# Substitutions in a nanobody against a bacterial HicB antitoxin

The target is a HicB family antitoxin from a bacterial type II toxin-antitoxin system.

Target sequence: MSRTLSSLRYAILISYSEIDQGWLADVPDLAHCTAFGHSPREALDELERALAAWMQAAKNESKPIPEPRARFDIDQR

Starting nanobody, numbered sequentially along the chain: QVQLQESGGGLVQAGGSLRLSCAASGRTYSTNVTGWFRQAPGKEREFVAAISRIRGITKYVDSVKGRFTISRDNSKNTVYLEMNSLKPEDTAVYYCGAQKYSSPSLDLEEFYGYWGQGTQVTVSS

Predicted complex (target, then binder):
């Protein structure tokens, strides 16, 4: 029953924000599913909480949950 | 831990314009969505507009589309509502709210956990 980032296979972006002086995490396939932390690990932990809240809200609103589609090509990097 | 302060309200004639500001202080990095709601006398508070922090995704109630523009300046921790072509039915107390976590829809009041005290907008005919 627990829905987690590892069980749902969504792409996750974690990046540093100079304005916020910390790390922003989001799930591109899920609108507005974002979090902040003072380290990449903390941002990811907060994103788990944001995901849980997002999923519950989507269920309560009877909104479709988008399938995982975003991905990144890192073989050229 | 986030404080929100609205400003920019006032009295304006129909067809006029106002810009509302919502300045955030404290742990501003913990707000994910900032939005505006309004409450007219004798009515329930209603959603007006919202903007997400990271991607700047916006939503507007249909009655203000094309007339109101929400924007944000993250370096000032401030969200703006530019209101043009104002009508008497826009008269209300406007509240700024913020969500720590967001829903798929930006317009659900129950997910706004931080609120300002409100600013009055009065549009005379």
């Amino acid at each position: 029953m627990s829905r987690t980032l590892s069980s749902l296979r969504y792409a996750i972006l974690i990046s540093y924000s100079e304005i916020d002086q910390g790390w922003l995490a989001d799930v591109p396939d899920l609108a507005h599913c974002t979090a902040f932390g003072h380290s990449p690990r903390e941002a990811l932990d907060e994103l788990e909480r944001a995901l849980a809240a997002w999923m519950q809200a989507a269920k309560n609103e009877s909104k479709p949950i988008p399938e995982p589609r975003a991905r990144f090509d890192i073989d050229q990097r | 831990q986030v404080q929100l302060q609205e400003s920019g309200g006032g009295l304006v004639q129909a067809g006029g314009s106002l810009r509302l500001s919502c300045a955030a202080s404290g742990r501003t990095y913990s707000t994910n969505v900032t939005g505006w709601f309004r409450q007219a006398p004798g009515k329930e508070r209603e959603f007006v507009a919202a903007i997400s922090r990271i991607r700047g995704i916006t939503k507007y109630v249909d009655s203000v589309k094309g007339r109101f523009t929400i924007s944000r300046d993250n370096s000032k921790n401030t969200v703006y509502l530019e209101m043009n072509s104002l009508k008497p039915e826009d008269t209300a107390v406007y509240y700024c709210g913020a969500q720590k976590y967001s829903s798929p829809s930006l317009d659900l009041e129950e997910f706004y956990g931080y609120w300002g005290q409100g600013t009055q907008v009065t549009v005379s005919s």

Every structure and binding outcome here is computed rather than measured.

## Ile57 to Leu, Ser103 to Leu, Pro104 to Tyr

The binder's Ile57, in CDR2, rests against target His32. In CDR3, Ser103 hydrogen-bonds to target Glu61, and Pro104 sits against the target's helical Trp54, Ala57 and Ala58. Is this variant a gain or a loss for binding?

A loss, the prediction says, so the starting design stays as the baseline. No reliable pose emerges. One possibility is that tyrosine is too bulky for the proline's place, or leaves the loop too flexible.

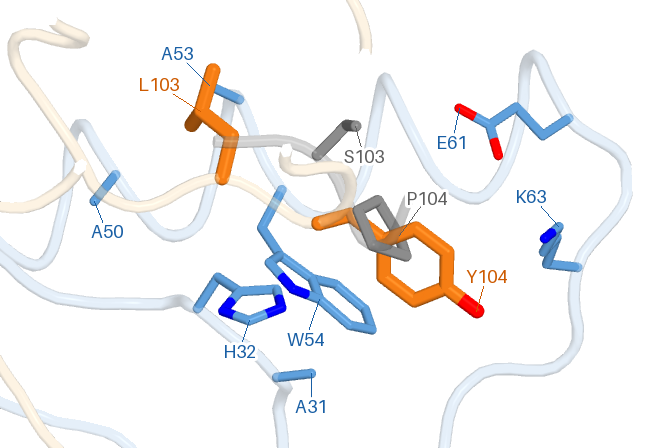
Pro104 to Tyr and Ser103 to Leu near target His32, Trp54 and Glu61, with old side chains gray, new ones orange and target residues blue. Each close-up shows one of several predicted models, with close polar atoms joined by dashes; the description keeps to bonds found in a majority of the models.

## Arg55 to Lys, Tyr101 to Gly, Ser102 to Tyr

The binder's Arg55 forms a salt bridge with target Asp26, Tyr101 lies against target Arg49 and Ala53, and Ser102 hydrogen-bonds to the backbone of target His32. Is the effect on affinity positive, negative or null?

Negative, as modelled, and the binder's placement is uncertain. Removing one ring and crowding another in beside it may spoil the fit of CDR3.

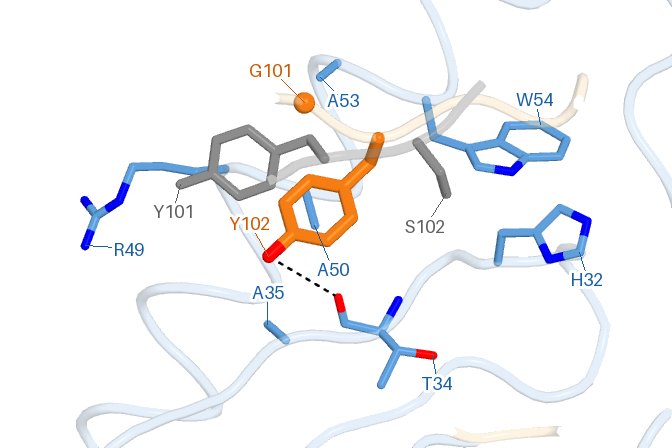
Ser102 to Tyr and Tyr101 to Gly, with target His32, Arg49 and Ala53.

## Ile57 to Phe, Ser103 to Asn, Leu108 to Arg

The binder's Ile57 touches target His32, while Ser103 and Leu108 both meet target Glu61. What would you anticipate for binding?

Essentially no predicted change, so the baseline stands. Phe57 keeps the histidine contact. Arg108 gains a salt bridge to Glu61 while Asn103 loses its hydrogen bond there, and the two may cancel.

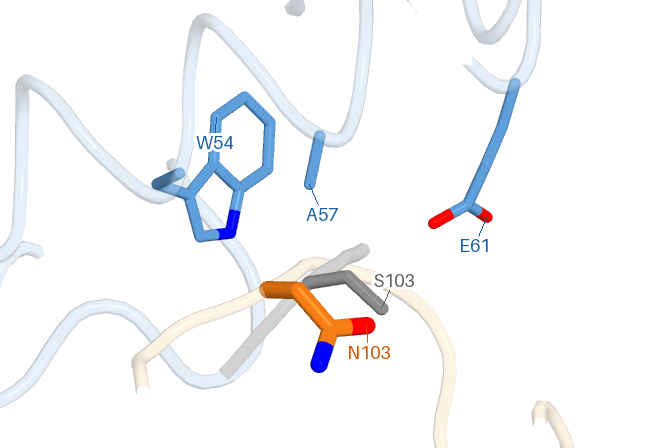
Ser103 to Asn beside target Trp54, Ala57 and Glu61.

## Arg53 to Lys, Lys100 to Asp

The binder's Arg53, in CDR2, pairs with Asp20 in a target loop. Lys100, in CDR3, has no lasting contact. Do these substitutions leave binding unchanged?

Yes, about unchanged in the prediction, and neither is kept. Lysine preserves the positive charge and the salt bridge, and Asp100 finds no partner.

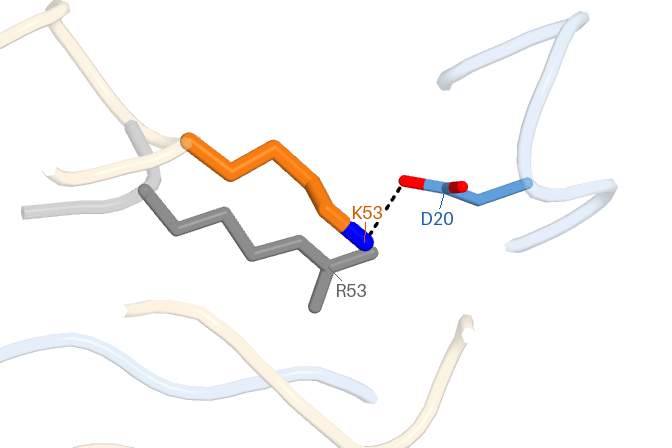
Arg53 to Lys next to target Asp20.

## Tyr29 to Arg, Ile57 to Leu, Ser103 to Leu

The binder's Tyr29, in CDR1, touches target Asp20, Phe36 and His38, hydrogen-bonding to the last. Ile57 meets target His32, and Ser103 bonds to target Glu61. Would you call this a gain or a loss?

Seemingly a wash for predicted binding, so the baseline holds. Arg29 gives up His38 but bonds to the Asp20 backbone. Leu57 stays against His32, and Leu103 finds target Ala53 and Ala57. Since both leucines are tolerated here, Pro104 to Tyr becomes the likeliest cause of the first variant's decline.

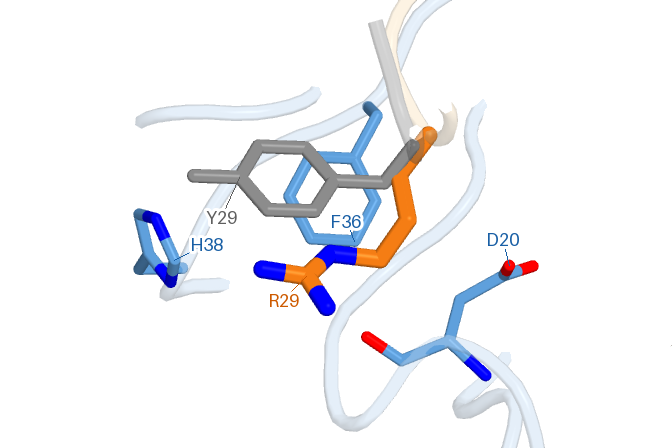
Tyr29 to Arg among target Asp20, Phe36 and His38.

## Tyr101 to Phe, Ser105 to Trp, Glu110 to Arg

In the binder's CDR3, Tyr101 contacts target Arg49 and Ala53, Ser105 hydrogen-bonds to target Glu61, and Glu110 has no regular partner. Is the effect positive, negative or null?

Positive for predicted affinity, and this variant becomes the baseline. Trp105 spreads across target Ala57, Glu61 and Lys63, and Arg110 forms a salt bridge with Glu61. Phe101 only grazes Ala53. Burying more surface and replacing an acid with a base near Glu61 probably both help, though their shares are unknown.

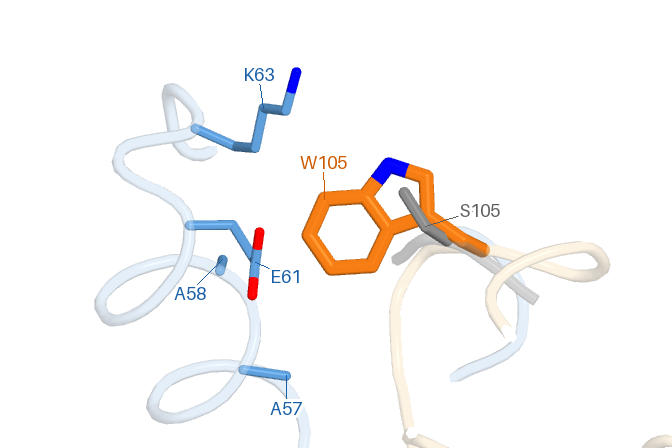
Ser105 to Trp with target Ala57, Glu61 and Lys63.

## Asn32 to Tyr, Arg53 to Lys

The binder's Asn32, in CDR1, hydrogen-bonds to Thr34 on a target strand, and Arg53 pairs with target Asp20. What outcome would you expect?

A decline in computed binding, with no dependable pose, so neither is adopted. Lys53 was tolerated earlier, which suggests that the larger tyrosine is hard to accommodate in this particular combination.

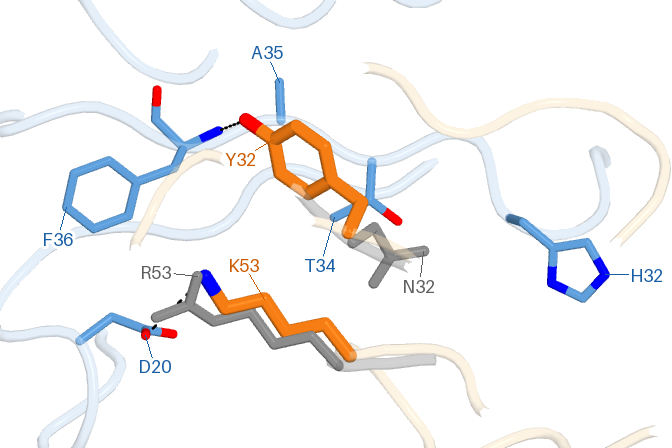
Asn32 to Tyr and Arg53 to Lys, with target Asp20, Thr34 and Phe36.

## Tyr29 to Asn, Phe111 to Tyr

The binder's Tyr29 now leans on target Phe36, and Phe111, in CDR3, on target Ala57. Does binding stay the same?

No, predicted binding goes up, and both substitutions join the baseline. Asn29 still reaches Phe36. Tyr111 keeps Ala57 and adds a hydrogen bond to target Glu61, so its hydroxyl is a plausible source of the gain.

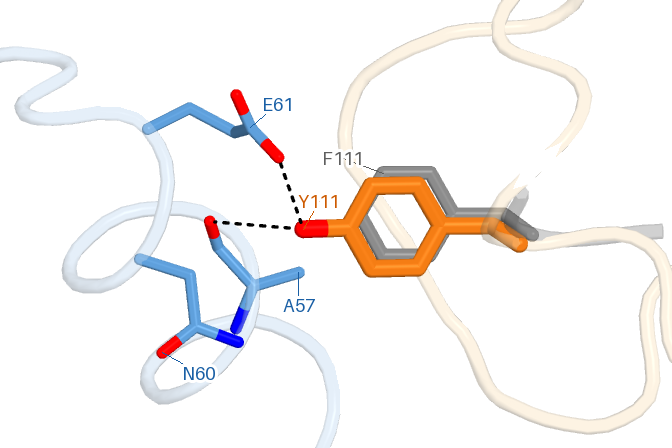
Phe111 to Tyr near target Ala57, Asn60 and Glu61.

## Ser102 to Asp, Ser103 to His, Arg110 to Asp

The binder's Ser102 touches target Ala50 and bonds to the backbones of target His32 and Trp54. Ser103 only skims the surface nearby, and Arg110 pairs with target Glu61. Gain or loss?

A large predicted loss, without a trustworthy pose. Asp110 would put a negative charge near Glu61, and Asp102 may bury another in a tight spot.

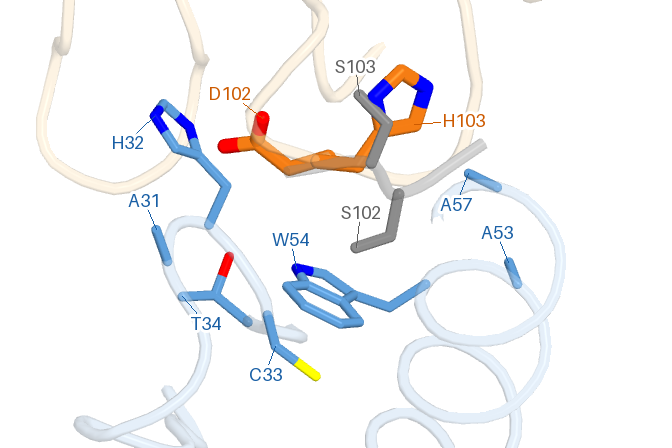
Ser102 to Asp and Ser103 to His near target His32, Thr34 and Trp54.

## Arg53 to Lys, Lys100 to Asp, Leu108 to Thr

The binder's Arg53 pairs with target Asp20, while neither Lys100 nor Leu108 holds a contact in this baseline. Is the effect on affinity positive, negative or null?

Strongly negative, by prediction, and the binder finds no convincing position. The contacts do not explain this, since the first two substitutions were neutral on the starting design.

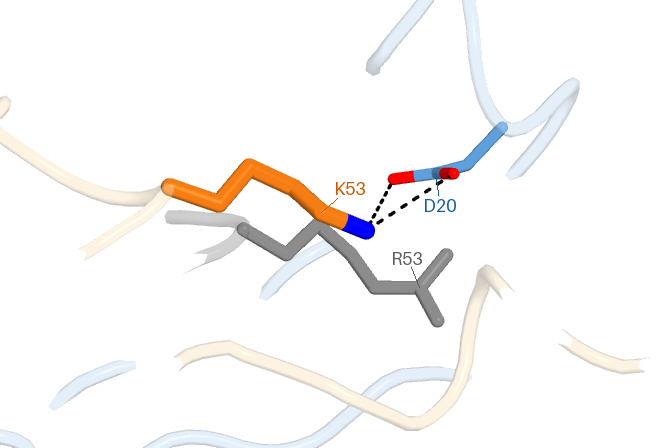
Arg53 to Lys beside target Asp20.

## Asn32 to Tyr, Ile57 to Glu, Lys100 to Asp

The binder's Asn32 bonds to target Thr34, Ile57 rests on target His32, and Lys100 is unengaged. What would you anticipate?

A steep decline in modelled binding, so the baseline stands. Tyr32 settles against target Ala35 and Phe36, but Glu57 hardly reaches His32 and Asp100 merely brushes target Arg49. Several CDR3 contacts also slip. Replacing a hydrophobic side chain with an acid at binder position 57 may be costly.

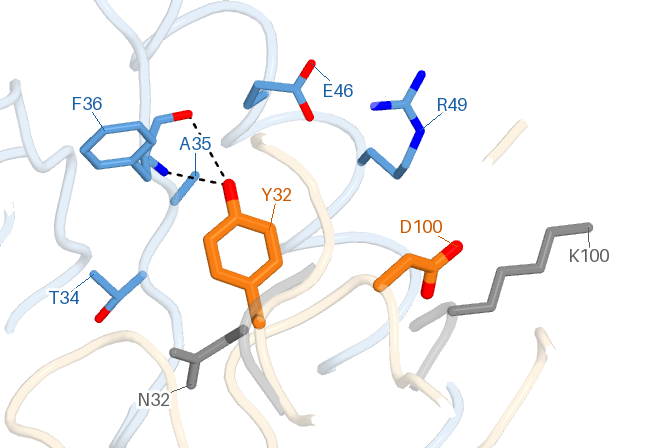
Asn32 to Tyr and Lys100 to Asp near target Thr34, Phe36 and Arg49, with the old binder laid onto the new pose.

## Asn32 to Tyr, Lys100 to Asp, Leu108 to Thr

Again the binder's Asn32 bonds to target Thr34, while Lys100 and Leu108 lack partners. Does this set leave binding unchanged?

No, binding is predicted to rise, and this is the new baseline. The pose shifts. Tyr32 lies against target Ala35 and Phe36 and hydrogen-bonds to the Phe36 backbone and target Glu46. Asp100 forms a salt bridge with target Arg49, while Thr108 stays free. The binder's Asn29 and Ser30 bond to target Glu42 and Glu46, as Arg53 and Arg55 lose their earlier salt bridges.

Each of these substitutions has also appeared in a losing variant, so the benefit seems to depend on the combination. The previous variant differs only in having Glu57 and Leu108, which implicates one or both in its decline.

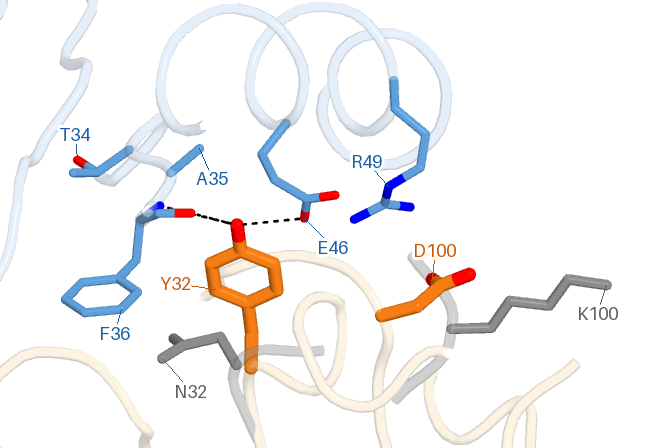
Asn32 to Tyr and Lys100 to Asp near target Phe36, Glu46 and Arg49, with the old binder laid onto the new pose.

## Asn29 to Gln, Ile54 to Leu, Tyr111 to Phe

The binder's Asn29 bonds to target Glu42 and Tyr111 to target Glu61. Ile54, in CDR2, covers target Leu24, Thr34, Ala35 and Phe36. Is this a gain or a loss, in your view?

A heavy loss in the prediction, with another shift in pose. Leu54 keeps the same neighbors, but Gln29 loses contact and Phe111 cannot bond to Glu61. The binder's Ser30 also releases target Glu46. The missing hydrogen bonds are the likely cost.

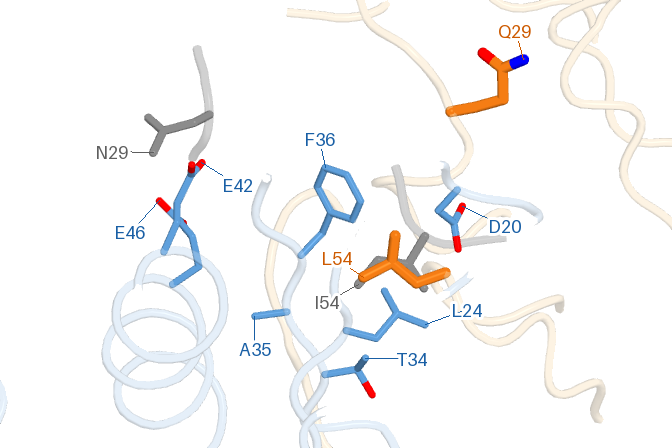
Ile54 to Leu and Asn29 to Gln, with target Leu24, Phe36 and Glu42.

## Trp105 to Ser, Arg110 to Glu

The binder's Trp105 covers target Ala57, Glu61 and Lys63, and Arg110 pairs with Glu61. Is the effect positive, negative or null?

Sharply negative for computed affinity. Neither restored starting residue holds a contact, and even the binder's Tyr32 loosens. This supports the value of the tryptophan and arginine as a pair, without separating them.

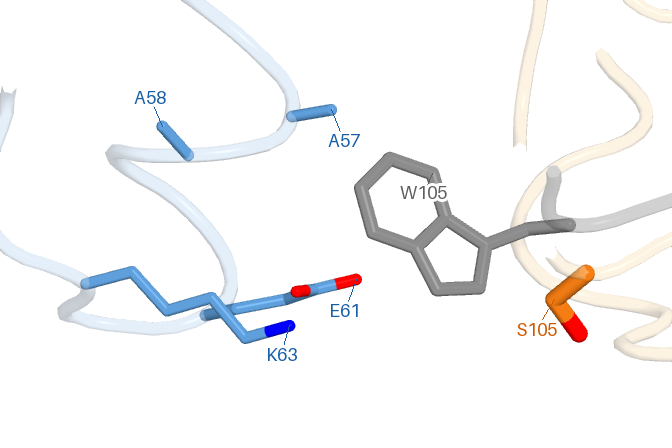
Trp105 to Ser with target Ala57, Glu61 and Lys63.

## Thr28 to Pro, Arg53 to Lys, Gln99 to Ala

The binder's Arg53 now lies against target Phe36. Thr28 in CDR1 and Gln99 in CDR3 make no persistent contact. What would you expect?

A predicted decline. Lys53 leaves Phe36 and only grazes target Asp20. Pro28 and Ala99 remain unengaged, yet the binder's Asn29 and Ser30 lose their bonds to target Glu42 and Glu46, perhaps because proline reshapes CDR1.

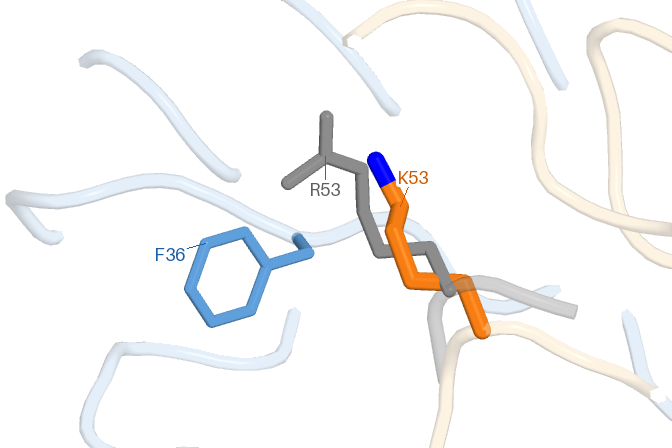
Arg53 to Lys next to target Phe36.

## Arg27 to Gln, Ser30 to Gly, Tyr111 to Arg

In the binder's CDR1, Arg27 sits close to the like-charged target Arg49, and Ser30 hydrogen-bonds to target Glu46 and Arg49. Tyr111 touches target Ala57 and bonds to Glu61. Is binding unchanged?

No, modelled binding drops a long way, and no clear pose is found. Any relief from charge repulsion is probably outweighed by losing the serine hydroxyl, the tyrosine ring, or both.

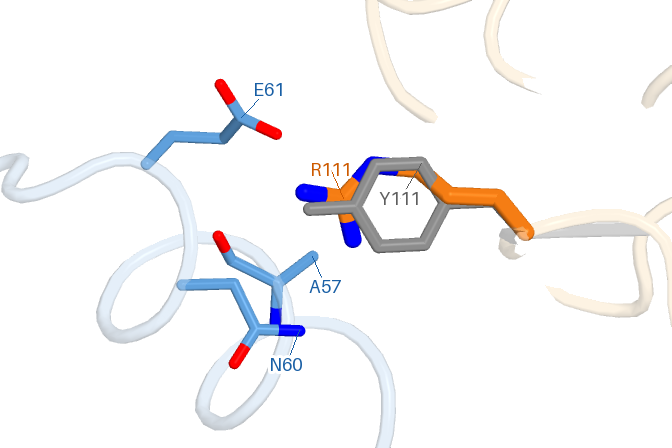
Tyr111 to Arg near target Ala57, Asn60 and Glu61, with the variant laid onto the earlier design's pose.

## Arg53 to Lys, Phe101 to Tyr, Arg110 to Tyr

The binder's Arg53 touches target Phe36, Phe101 sits against target Ala53, Trp54 and Ala57, and Arg110 pairs with target Glu61. Gain or loss?

A predicted loss, so the baseline is retained. Tyr101 keeps the same neighbors, but Lys53 scarcely meets Phe36, and Tyr110 touches Glu61 without a salt bridge. Those two changes look the likelier causes.

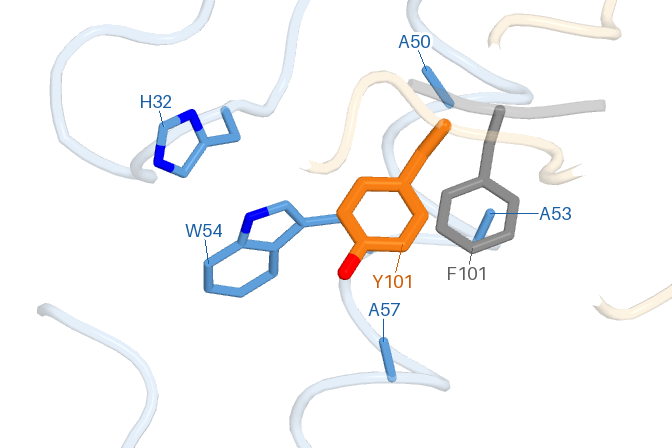
Phe101 to Tyr among target Ala53, Trp54 and Ala57.

## What the predictions favor

The best design carries Asn29, Tyr32, Asp100, Phe101, Trp105, Thr108, Arg110 and Tyr111. It is predicted to bind far better than the start, with moderate confidence in its interface.

Final sequence: QVQLQESGGGLVQAGGSLRLSCAASGRTNSTYVTGWFRQAPGKEREFVAAISRIRGITKYVDSVKGRFTISRDNSKNTVYLEMNSLKPEDTAVYYCGAQDFSSPWLDTERYYGYWGQGTQVTVSS

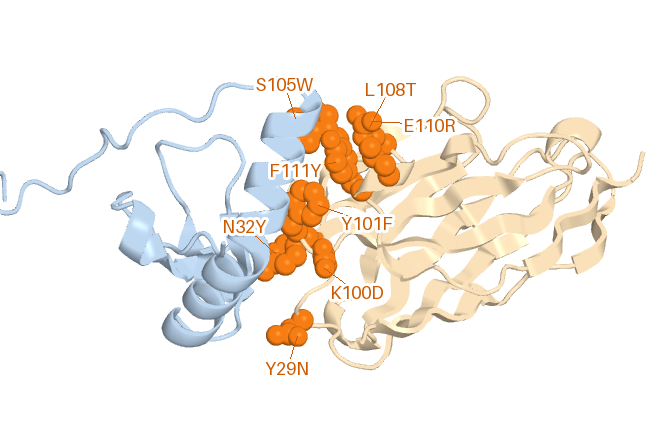
The whole final complex, with the target pale blue, the binder pale orange and side chains that differ from the start as orange spheres.

Along the target's helical surface from Ala53 to Glu61, the predictions favor aromatic side chains at binder positions 101, 105 and 111. Target Glu61 is best met by a positive charge from Arg110 and a hydroxyl from Tyr111.

Target Glu42, Glu46 and Arg49 suit short polar partners: the binder's Asn29, Ser30 and Asp100. The strand surface around target Phe36 takes the binder's aromatic Tyr32 and hydrophobic Ile54, with Arg53 alongside and Arg55 pairing with target Asp20. Tyr32 and Asp100 are favored only together with Thr108, in the shifted pose.

The predictions caution against acids at binder positions 57 and 110, larger replacements for Ser102 or Pro104, and lysine at 53, which never appears in an improved variant. Because the substitutions come in groups, these preferences are inferences about combinations, and each may depend on the rest of the binder.